Substitutions in a minibinder for a YkvP/CgeB spore protein domain

The site to be covered mixes exposed strand backbone, which offers hydrogen bonds, with nonpolar patches bordered by charged side chains. A binder has to displace water from this surface while leaving few polar groups without partners. The target is the spore protein YkvP/CgeB glycosyl transferase-like domain-containing protein from a Chloroflexota bacterium, and the sequence may represent just one domain.

Target sequence: MAEIRRQVIRLAREFPQVCLVVGGIPEVYRLFDSLPESRRVFLPPVGADLHPALLAEMDILLVPLRDTPSNRMLSDRPLMAAGVRRIPWVASPIPAHRQWSEGGLLAATPDEWHGCLRRLILSPAEREQLGEAGRHKAEERETGRLGEAWFKAVGKSSD

Starting binder, 64 residues: QLDYFDFIAIKLIEEDDEEEFFKRLREILEDLAEEAEKRGSGSSPDFRESYEEFKEYLERRFLR

Here is the predicted structure of the unmutated complex.
Amino acid sequence: MAEIRRQVIRLAREFPQVCLVVGGIPEVYRLFDSLPESRRVFLPPVGADLHPALLAEMDILLVPLRDTPSNRMLSDRPLMAAGVRRIPWVASPIPAHRQWSEGGLLAATPDEWHGCLRRLILSPAEREQLGEAGRHKAEERETGRLGEAWFKAVGKSSD
Amino acid sequence: QLDYFDFIAIKLIEEDDEEEFFKRLREILEDLAEEAEKRGSGSSPDFRESYEEFKEYLERRFLR
Repeated sequence: MAEIRRQVIRLAREFPQVCLVVGGIPEVYRLFDSLPESRRVFLPPVGADLHPALLAEMDILLVPLRDTPSNRMLSDRPLMAAGVRRIPWVASPIPAHRQWSEGGLLAATPDEWHGCLRRLILSPAEREQLGEAGRHKAEERETGRLGEAWFKAVGKSSD
Repeated sequence: QLDYFDFIAIKLIEEDDEEEFFKRLREILEDLAEEAEKRGSGSSPDFRESYEEFKEYLERRFLR
């Protein structure tokens, strides 16, 4: 949190078009109190799901996680949600995120977070390419899940 | 621990797009507020308080 906080503030100072959007937890939003009110916004905690329409309005999703045993067990659900809406991401390299691998950039260190975010801020073309890759991955995951259910249910032999 | 689907995101706002972006956010959040009220579980004080703060934020930024 502190490492990504510092890097996001640096980028917002470098790029006036950057607006930070924080949904759900006021404590996270307060980490960015040094930014002008025009450069940050807090969104209500709307249930247990990231609403697809809210996510679709964003340009880059950030999934920063400390490297802890609990966090290493977390799923790729945020990356799938971003992929469905073609939103590129920068995320901490927990096992599920490494396995997902498409649609964004992995960042562990503060320098990597800064470099990955800066790279995406500067390149609309790369954001679009990563968004399309993430969408393709999300569609494959849905198709594979449906295919697995069919395969198990009917014992279909394509072998 | 996430009881809600918290997120952190960046919006890249071009000079001409700022008001349209916040207008779309407001419309989306109004739809979500209506859904929450219909289900009865949408009586969450956290949601209502945060939504009012968001509306006040819009008034301060855009005087609307």

Every structure here, and the effect of every sequence change, is predicted rather than measured. The binder starts with a strand paired between target strands and two helices resting on neighbouring surface. Each round alters the parent, meaning the best design so far. All substitutions are in the binder, and target residues are identified as such.

Round 1. What happens with Phe5Arg and Asp6Trp, in the loop before the strand?

Result: The modelled interaction is essentially unchanged, and the parent stays. Arg5 gives up the phenyl ring's packing on target Ala48 and Leu50. Trp6 keeps contact with target Ile25 and trades Gly24 for Met1 and Pro64. The loss and gain may cancel, or this loop may matter little.

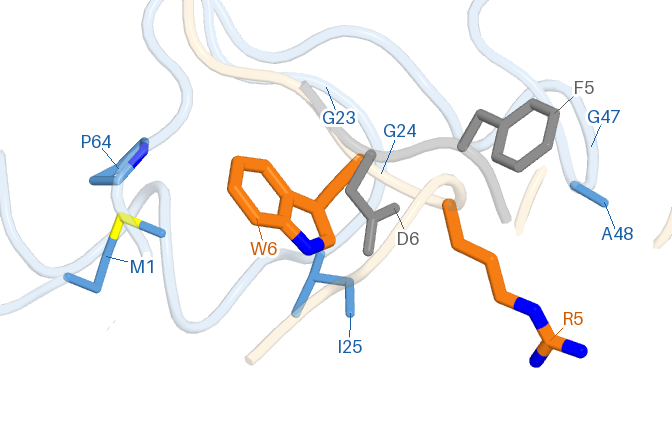
Phe5Arg and Asp6Trp near target Met1, Ile25, Ala48 and Pro64, with old side chains gray, new ones orange and target residues blue. Dashes in these pictures mark polar contacts in a single prediction; the description keeps to bonds found in a majority of the models.

Round 2. How does the design fare with Asp3Thr in that loop, Phe21Leu in the first helix and Phe47Asp in the second?

Result: It comes out far behind in the prediction. Phe21 lay against target Met58, and Phe47 against target Pro44 and Val46; neither replacement holds a contact. A carboxylate is a poor match for a nonpolar patch. Position 3 hardly reaches the target, so the lost rings are the likelier cause.

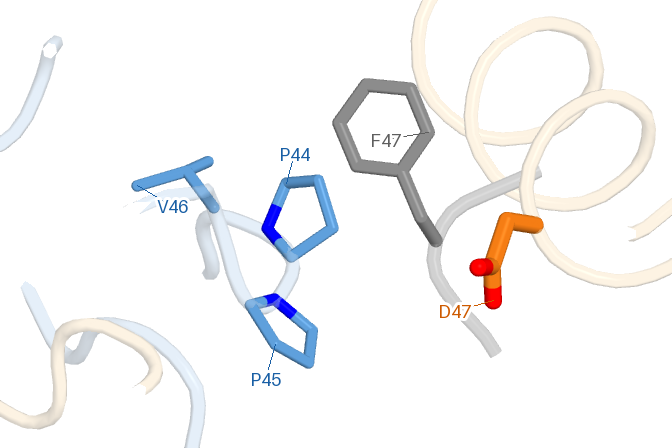
Phe47Asp beside target Pro44, Pro45 and Val46.

Round 3. What follows from Leu25Arg and Tyr57Gln, one in each helix?

Result: The modelled interaction gets much weaker. Arg25 leaves target Glu57 for Val41 and a hydrogen bond to the Glu37 backbone. Tyr57 packed on target Glu37 and Val41 and hydrogen-bonded to the Glu37 and Arg40 backbone, whereas Gln57 only grazes target Phe42. Arginine's new bond apparently cannot replace a ring that supplies both packing and a polar tip.

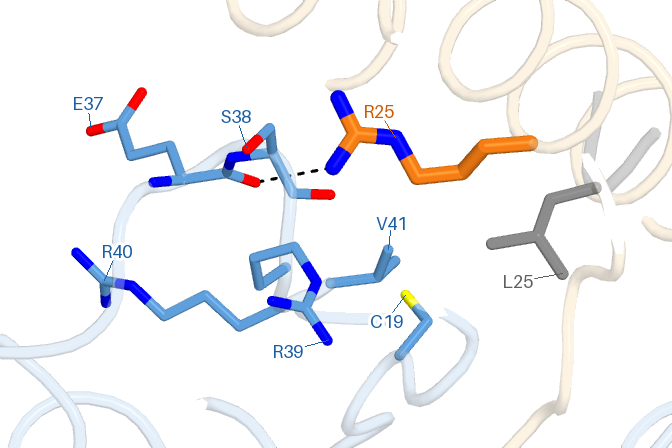
Leu25Arg near target Glu37 and Val41, with the old binder laid onto the new pose.

Round 4. What is the effect of Ala9Leu in the strand and Ile13Phe just beyond it?

Result: This design comes out ahead in the prediction and becomes the parent. Both positions keep their backbone hydrogen bonds. Ala9's side chain reached only target Met58, while Leu9 also meets Leu54, Leu55 and Leu61, plausibly filling spare nonpolar space. Phe13 adds packing on target Gln17 to that on Cys19, so either substitution could contribute.

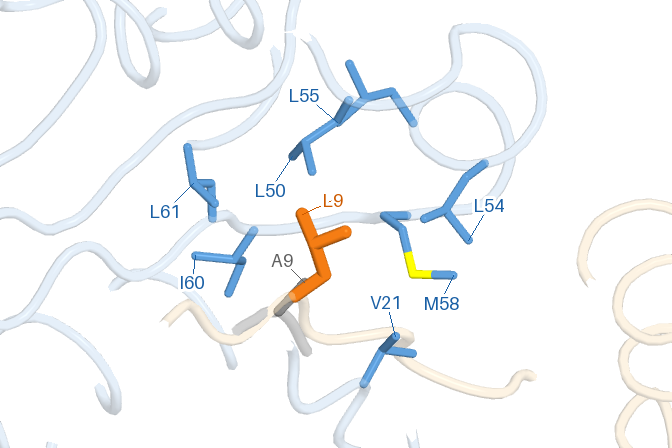
Ala9Leu among target Leu54, Leu55, Met58 and Leu61.

Round 5. Where do Ile8Ala in the strand and Phe13Val take the design?

Result: The modelled interaction gets stronger, and both substitutions carry forward. Ala8 retains target Met1 but drops packing on Val8, Leu20, Phe32 and Leu62. Val13 stops packing on target Gln17 and Cys19. Both keep their backbone bonds, and binder Glu18 gains a salt bridge to target Arg39. The contacts do not readily explain the gain, though Phe13's ring is evidently dispensable.

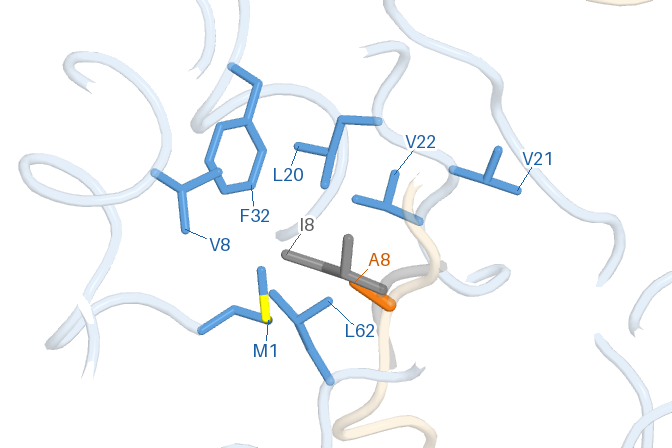
Ile8Ala near target Met1, Val8, Leu20, Phe32 and Leu62.

Round 6. How do Glu18Leu in the first helix and Phe54Ala in the second compare with the parent?

Result: They come out behind in the prediction. Leu18 touches target Arg39 but cannot form a salt bridge, although binder Glu15 now makes one. Phe54 spanned target Phe42, Leu43 and Pro44, of which alanine reaches only Pro44. With the charge pairing replaced, the reduced nonpolar cover seems the more probable cost.

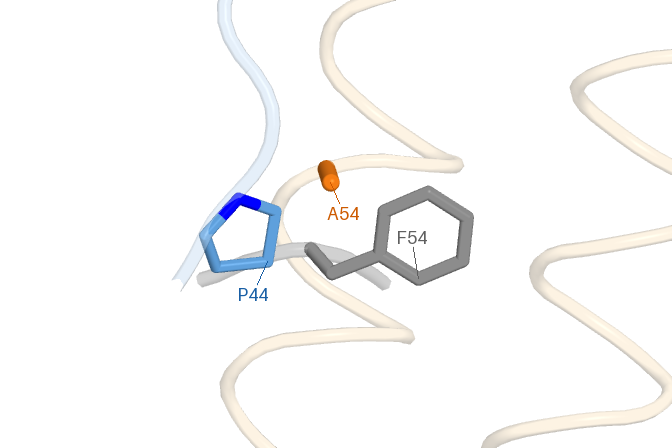
Phe54Ala beside target Pro44, with the old binder laid onto the new pose.

Round 7. What comes of Val13Leu together with the helix substitutions Ala33His and Tyr57Val?

Result: The modelled interaction weakens. Leu13 adds packing on target Gln17, Cys19 and Arg39, while position 33 loses only a glancing contact with target Pro44. Val57 loses tyrosine's packing on target Tyr29, Val41 and Phe42, along with its bond to the Phe42 backbone. As in round 3, removing this tyrosine is a likely cause.

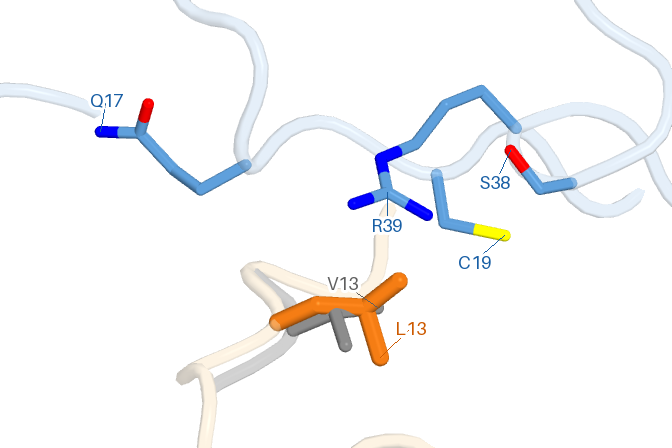
Val13Leu near target Gln17, Cys19 and Arg39.

Round 8. What do Leu9Val, Val13Ile and Tyr57Ser do together?

Result: The prediction puts this design far behind. The binder shifts on the target, and the shorter Val9 no longer reaches target Leu54. Ile13 picks up target Cys19, but Ser57 holds none of tyrosine's contacts. A hydroxyl on so short a side chain seems unable to stand in for the whole phenol.

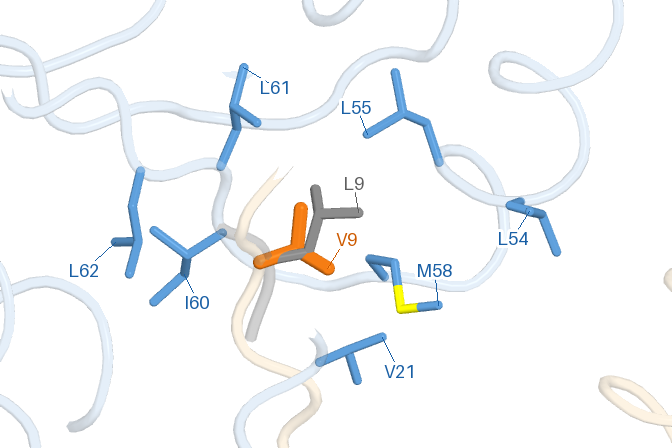
Leu9Val among target Val21, Leu54, Met58 and Leu61.

Round 9. How does the interface respond to Phe22Lys in the first helix and Phe47Tyr?

Result: A much weaker interaction is modelled, and the binder moves. Lys22 loses phenylalanine's contact with target Cys19. Phe47 rested on target Pro45 and Val46, but Tyr47 only brushes Pro45. The added hydroxyl may fit poorly here, or the lysine may disturb the helix's placement; the pair cannot distinguish these.

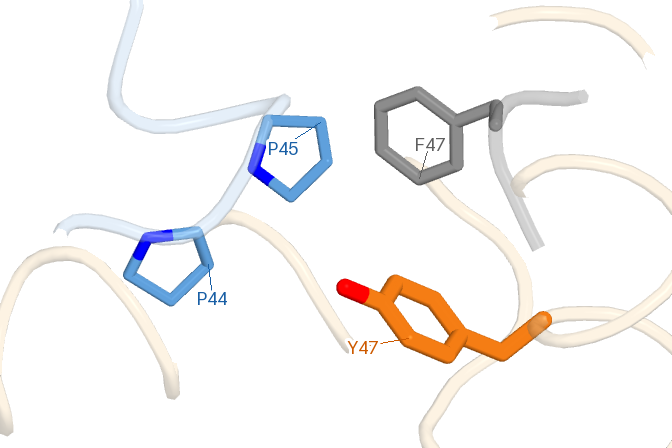
Phe47Tyr near target Pro44 and Pro45, with the old binder laid onto the new pose.

Round 10. What happens with Leu12Phe in the strand and Ser50Pro in the second helix?

Result: The design falls far behind in the prediction. Phe12 keeps leucine's contacts with target Gln17, Val18, Asp59 and Ile121, and adds Arg127. Position 50 moves from target Pro26 and Pro45 to Tyr29 and Phe42. Proline lacks the backbone NH that a helix uses, so distortion is a reasonable suspicion, though the larger ring is not cleared.

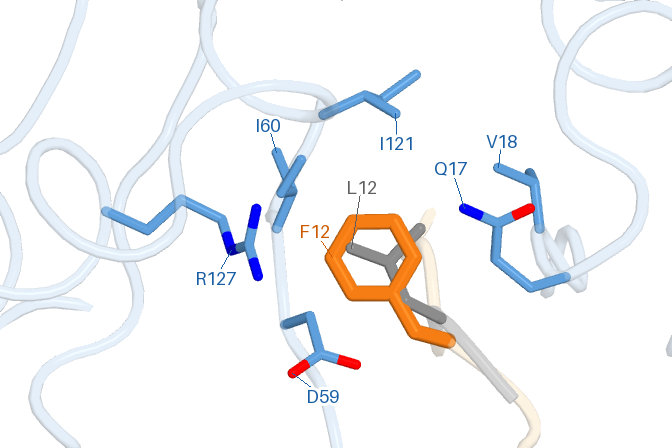
Leu12Phe near target Val18, Asp59, Ile121 and Arg127.

Round 11. What follows from Ile10Lys and Lys11Leu in the strand, plus Phe21His?

Result: The modelled interaction becomes far weaker. Ile10 packed on target Val18, Ile60 and Leu62. Lys10 instead takes over Lys11's bonds to target Cys19 and Glu57 and forms a salt bridge with Asp59, while Leu11 occupies Leu12's site. The strand appears to slip by one residue, perhaps to avoid burying a charge. His21 also keeps only faint contact with target Glu57 and Met58.

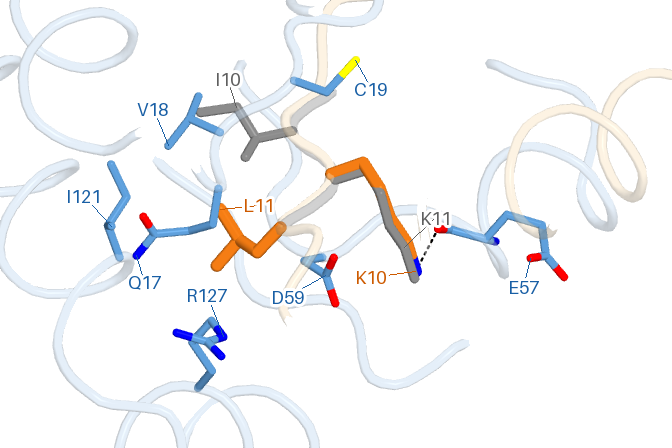
Ile10Lys and Lys11Leu near target Val18, Cys19, Glu57, Asp59 and Ile121.

Round 12. How does Leu9Val fare alongside Phe22Gln?

Result: The pair comes out behind in the prediction. Val9 again keeps its backbone pairing but misses target Leu54, consistent with this pocket suiting leucine's reach. Gln22 leaves target Cys19 and merely skims Ser38 and Arg39. Binder Phe21 also loses target Glu57 and Met58, so the cost may be spread across several positions.

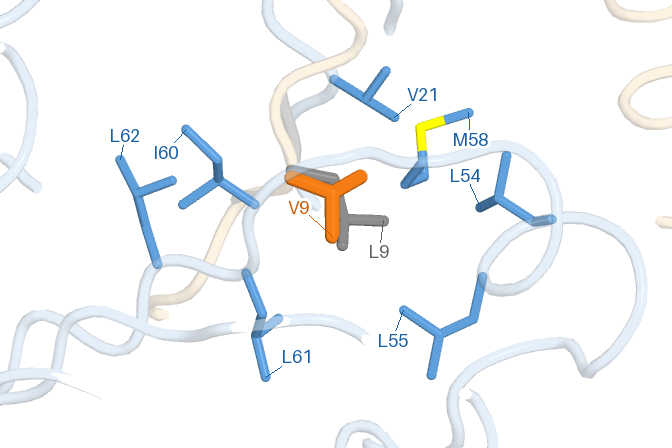
Leu9Val beside target Leu54, Leu55, Met58 and Leu61.

Round 13. What is the effect of Leu12Val and Ala33Ile?

Result: The modelled interaction gets weaker. Val12 retains the backbone bond to target Asp59 and packing on Ile121, but no longer packs on Gln17, Val18 or Asp59. Ile33 finds no lasting contact, where alanine had little anyway. Valine probably underfills the site at position 12.

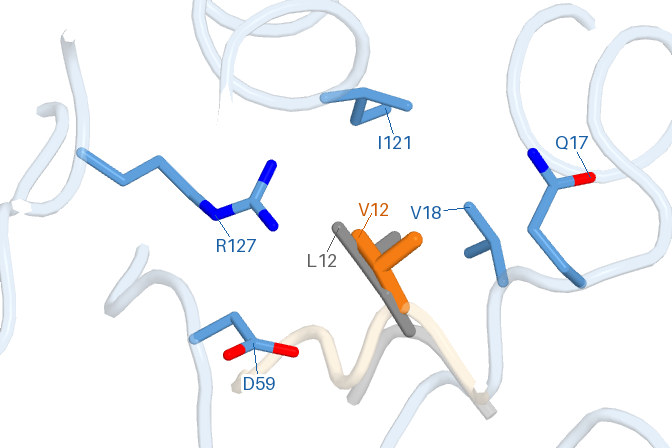
Leu12Val near target Gln17, Val18, Asp59 and Ile121.

Round 14. What do Leu25Asn, Ile28Thr and Leu32Lys do along the first helix?

Result: They leave the design far behind in the prediction. Leu25 covered target Val41, Ile28 covered target Ala53 and Leu54, and Leu32 covered target Pro44 and His51. All these contacts disappear as the binder shifts. A polar helix face presumably gains little by leaving water for this largely nonpolar surface.

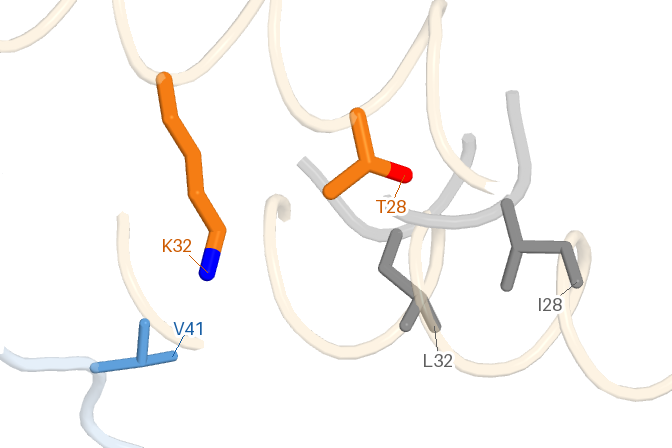
Leu32Lys and Ile28Thr with target Val41, the old binder laid onto the new pose.

Round 15. Where do the helix substitutions Arg24Gln and Phe47Val lead?

Result: A weaker interaction is predicted. Neutral Gln24 cannot keep arginine's salt bridge to target Glu57 and scarcely touches it. Val47 is nonpolar but loses target Pro45 and Val46, suggesting that reach matters there too. Either loss could account for the decline.

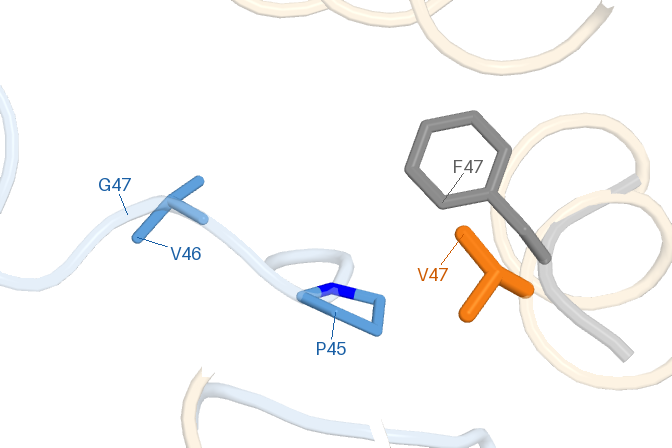
Phe47Val near target Pro45, Val46 and Gly47.

Round 16. What comes of Ile10Ser and Val13Thr?

Result: The modelled interaction weakens sharply. Ser10 abandons isoleucine's nonpolar site and bonds to the backbone of target Cys19 and Glu57, while Thr13 loses valine's backbone bond to target Gln17. This resembles the slip in round 11, suggesting that a nonpolar side chain at position 10 helps keep the strand aligned.

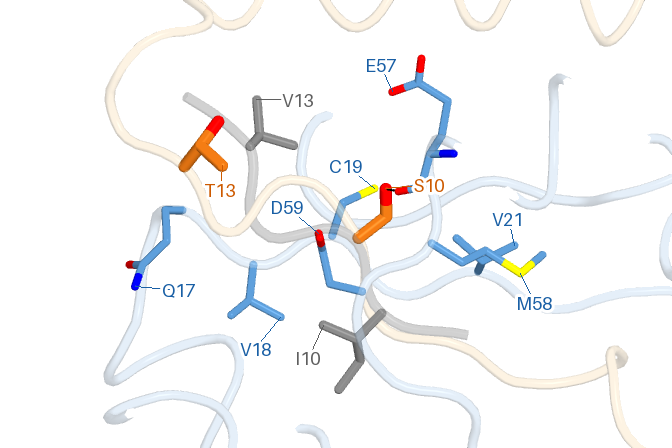
Ile10Ser and Val13Thr near target Gln17, Val18, Cys19 and Glu57.

Round 17. How do Ile10Tyr and Phe21Leu fare?

Result: This design comes out far behind in the prediction. Tyr10 preserves the strand pairing, adds packing on target Val8, Leu20, Leu117 and Ile121, and hydrogen-bonds to the Val8 backbone. Leu21 loses target Met58 and only grazes Glu57. The tyrosine may crowd its site despite the added contacts, or the loss of Phe21 may dominate.

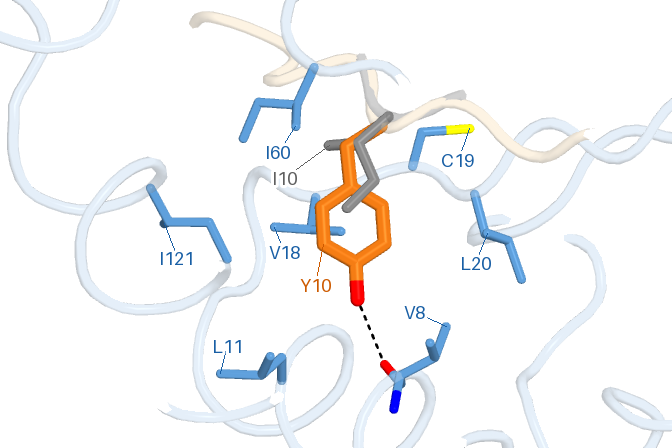
Ile10Tyr among target Val8, Val18, Leu20, Ile60 and Ile121.

Round 18. What happens with Ile28Ala and Leu29Phe in the first helix?

Result: The modelled interaction gets much weaker. Ala28 keeps target Leu54 but loses Ala53, and Phe29 reaches target Leu43 and Pro44 in place of Val41. Binder Leu9 and Leu32 also lose packing. Moving bulk between neighbours may unsettle the fit even though the face stays nonpolar.

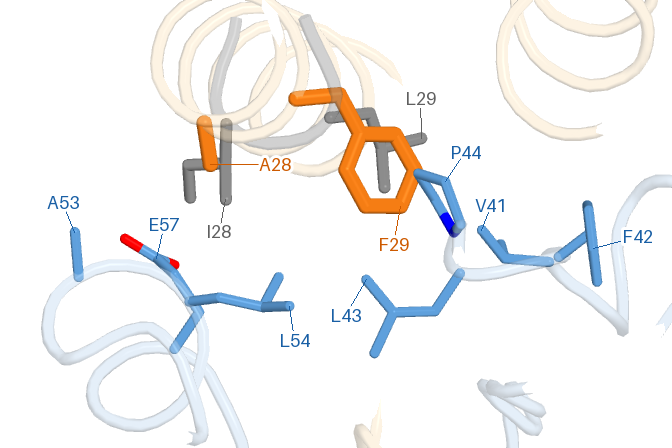
Leu29Phe and Ile28Ala near target Val41, Leu43, Pro44, Ala53 and Leu54.

Round 19. What follows from Asp6Gln, Phe22His and, in the second helix, Glu53Phe?

Result: The design comes out ahead in the prediction and replaces the parent. Gln6 loosens the contact with target Leu65, and His22 loses target Cys19. Phe53 surrenders glutamate's salt bridge to target Arg30 but packs on Pro26, Tyr29, Arg30 and Phe42. This aromatic packing is the most plausible gain, though it is not isolated. Phe22 proves replaceable here, so its lost contact alone is a doubtful explanation for rounds 9 and 12.

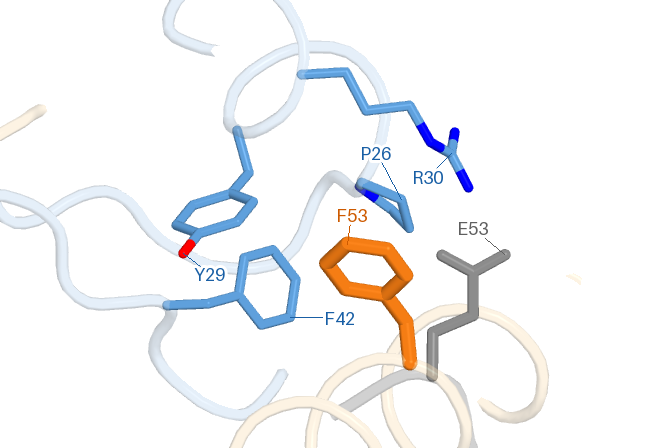
Glu53Phe among target Pro26, Tyr29, Arg30 and Phe42.

The round 19 design is the best overall, with a confidently predicted interface and a modelled interaction far stronger than at the start. It carries Asp6Gln, Ile8Ala, Ala9Leu, Ile13Val, Phe22His and Glu53Phe.

Final binder: QLDYFQFALIKLVEEDDEEEFHKRLREILEDLAEEAEKRGSGSSPDFRESYEFFKEYLERRFLR

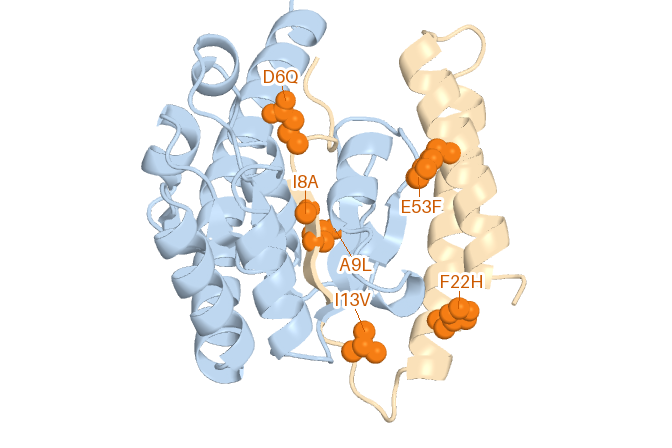
The whole final complex, with the target pale blue, the binder pale orange and side chains that differ from the start as orange spheres.

Because every round combines substitutions, preferences at single positions remain inferences. The predictions favor a binder strand paired with the target backbone at Gln17, Cys19, Val21, Asp59, Ile60 and Leu62. Its side chains are best sized to their sites: Leu9 toward target Leu54 and Met58, Ile10 toward target Val18 and Leu62, and Leu12 toward target Ile121. Small residues suffice at binder positions 8 and 13.

On the first helix, the predictions favor Phe21 on target Met58, aliphatic residues at 25, 28, 29 and 32, and Arg24 paired with target Glu57. On the second, they favor Phe47, Phe53, Phe54 and Tyr57 over the target surface around Tyr29 and Val41 to Pro45. They disfavor polar residues at binder position 10 or along the first helix's nonpolar face, shorter side chains at 9 and 12, proline at 50, and replacing the rings at 21, 47, 54 or 57.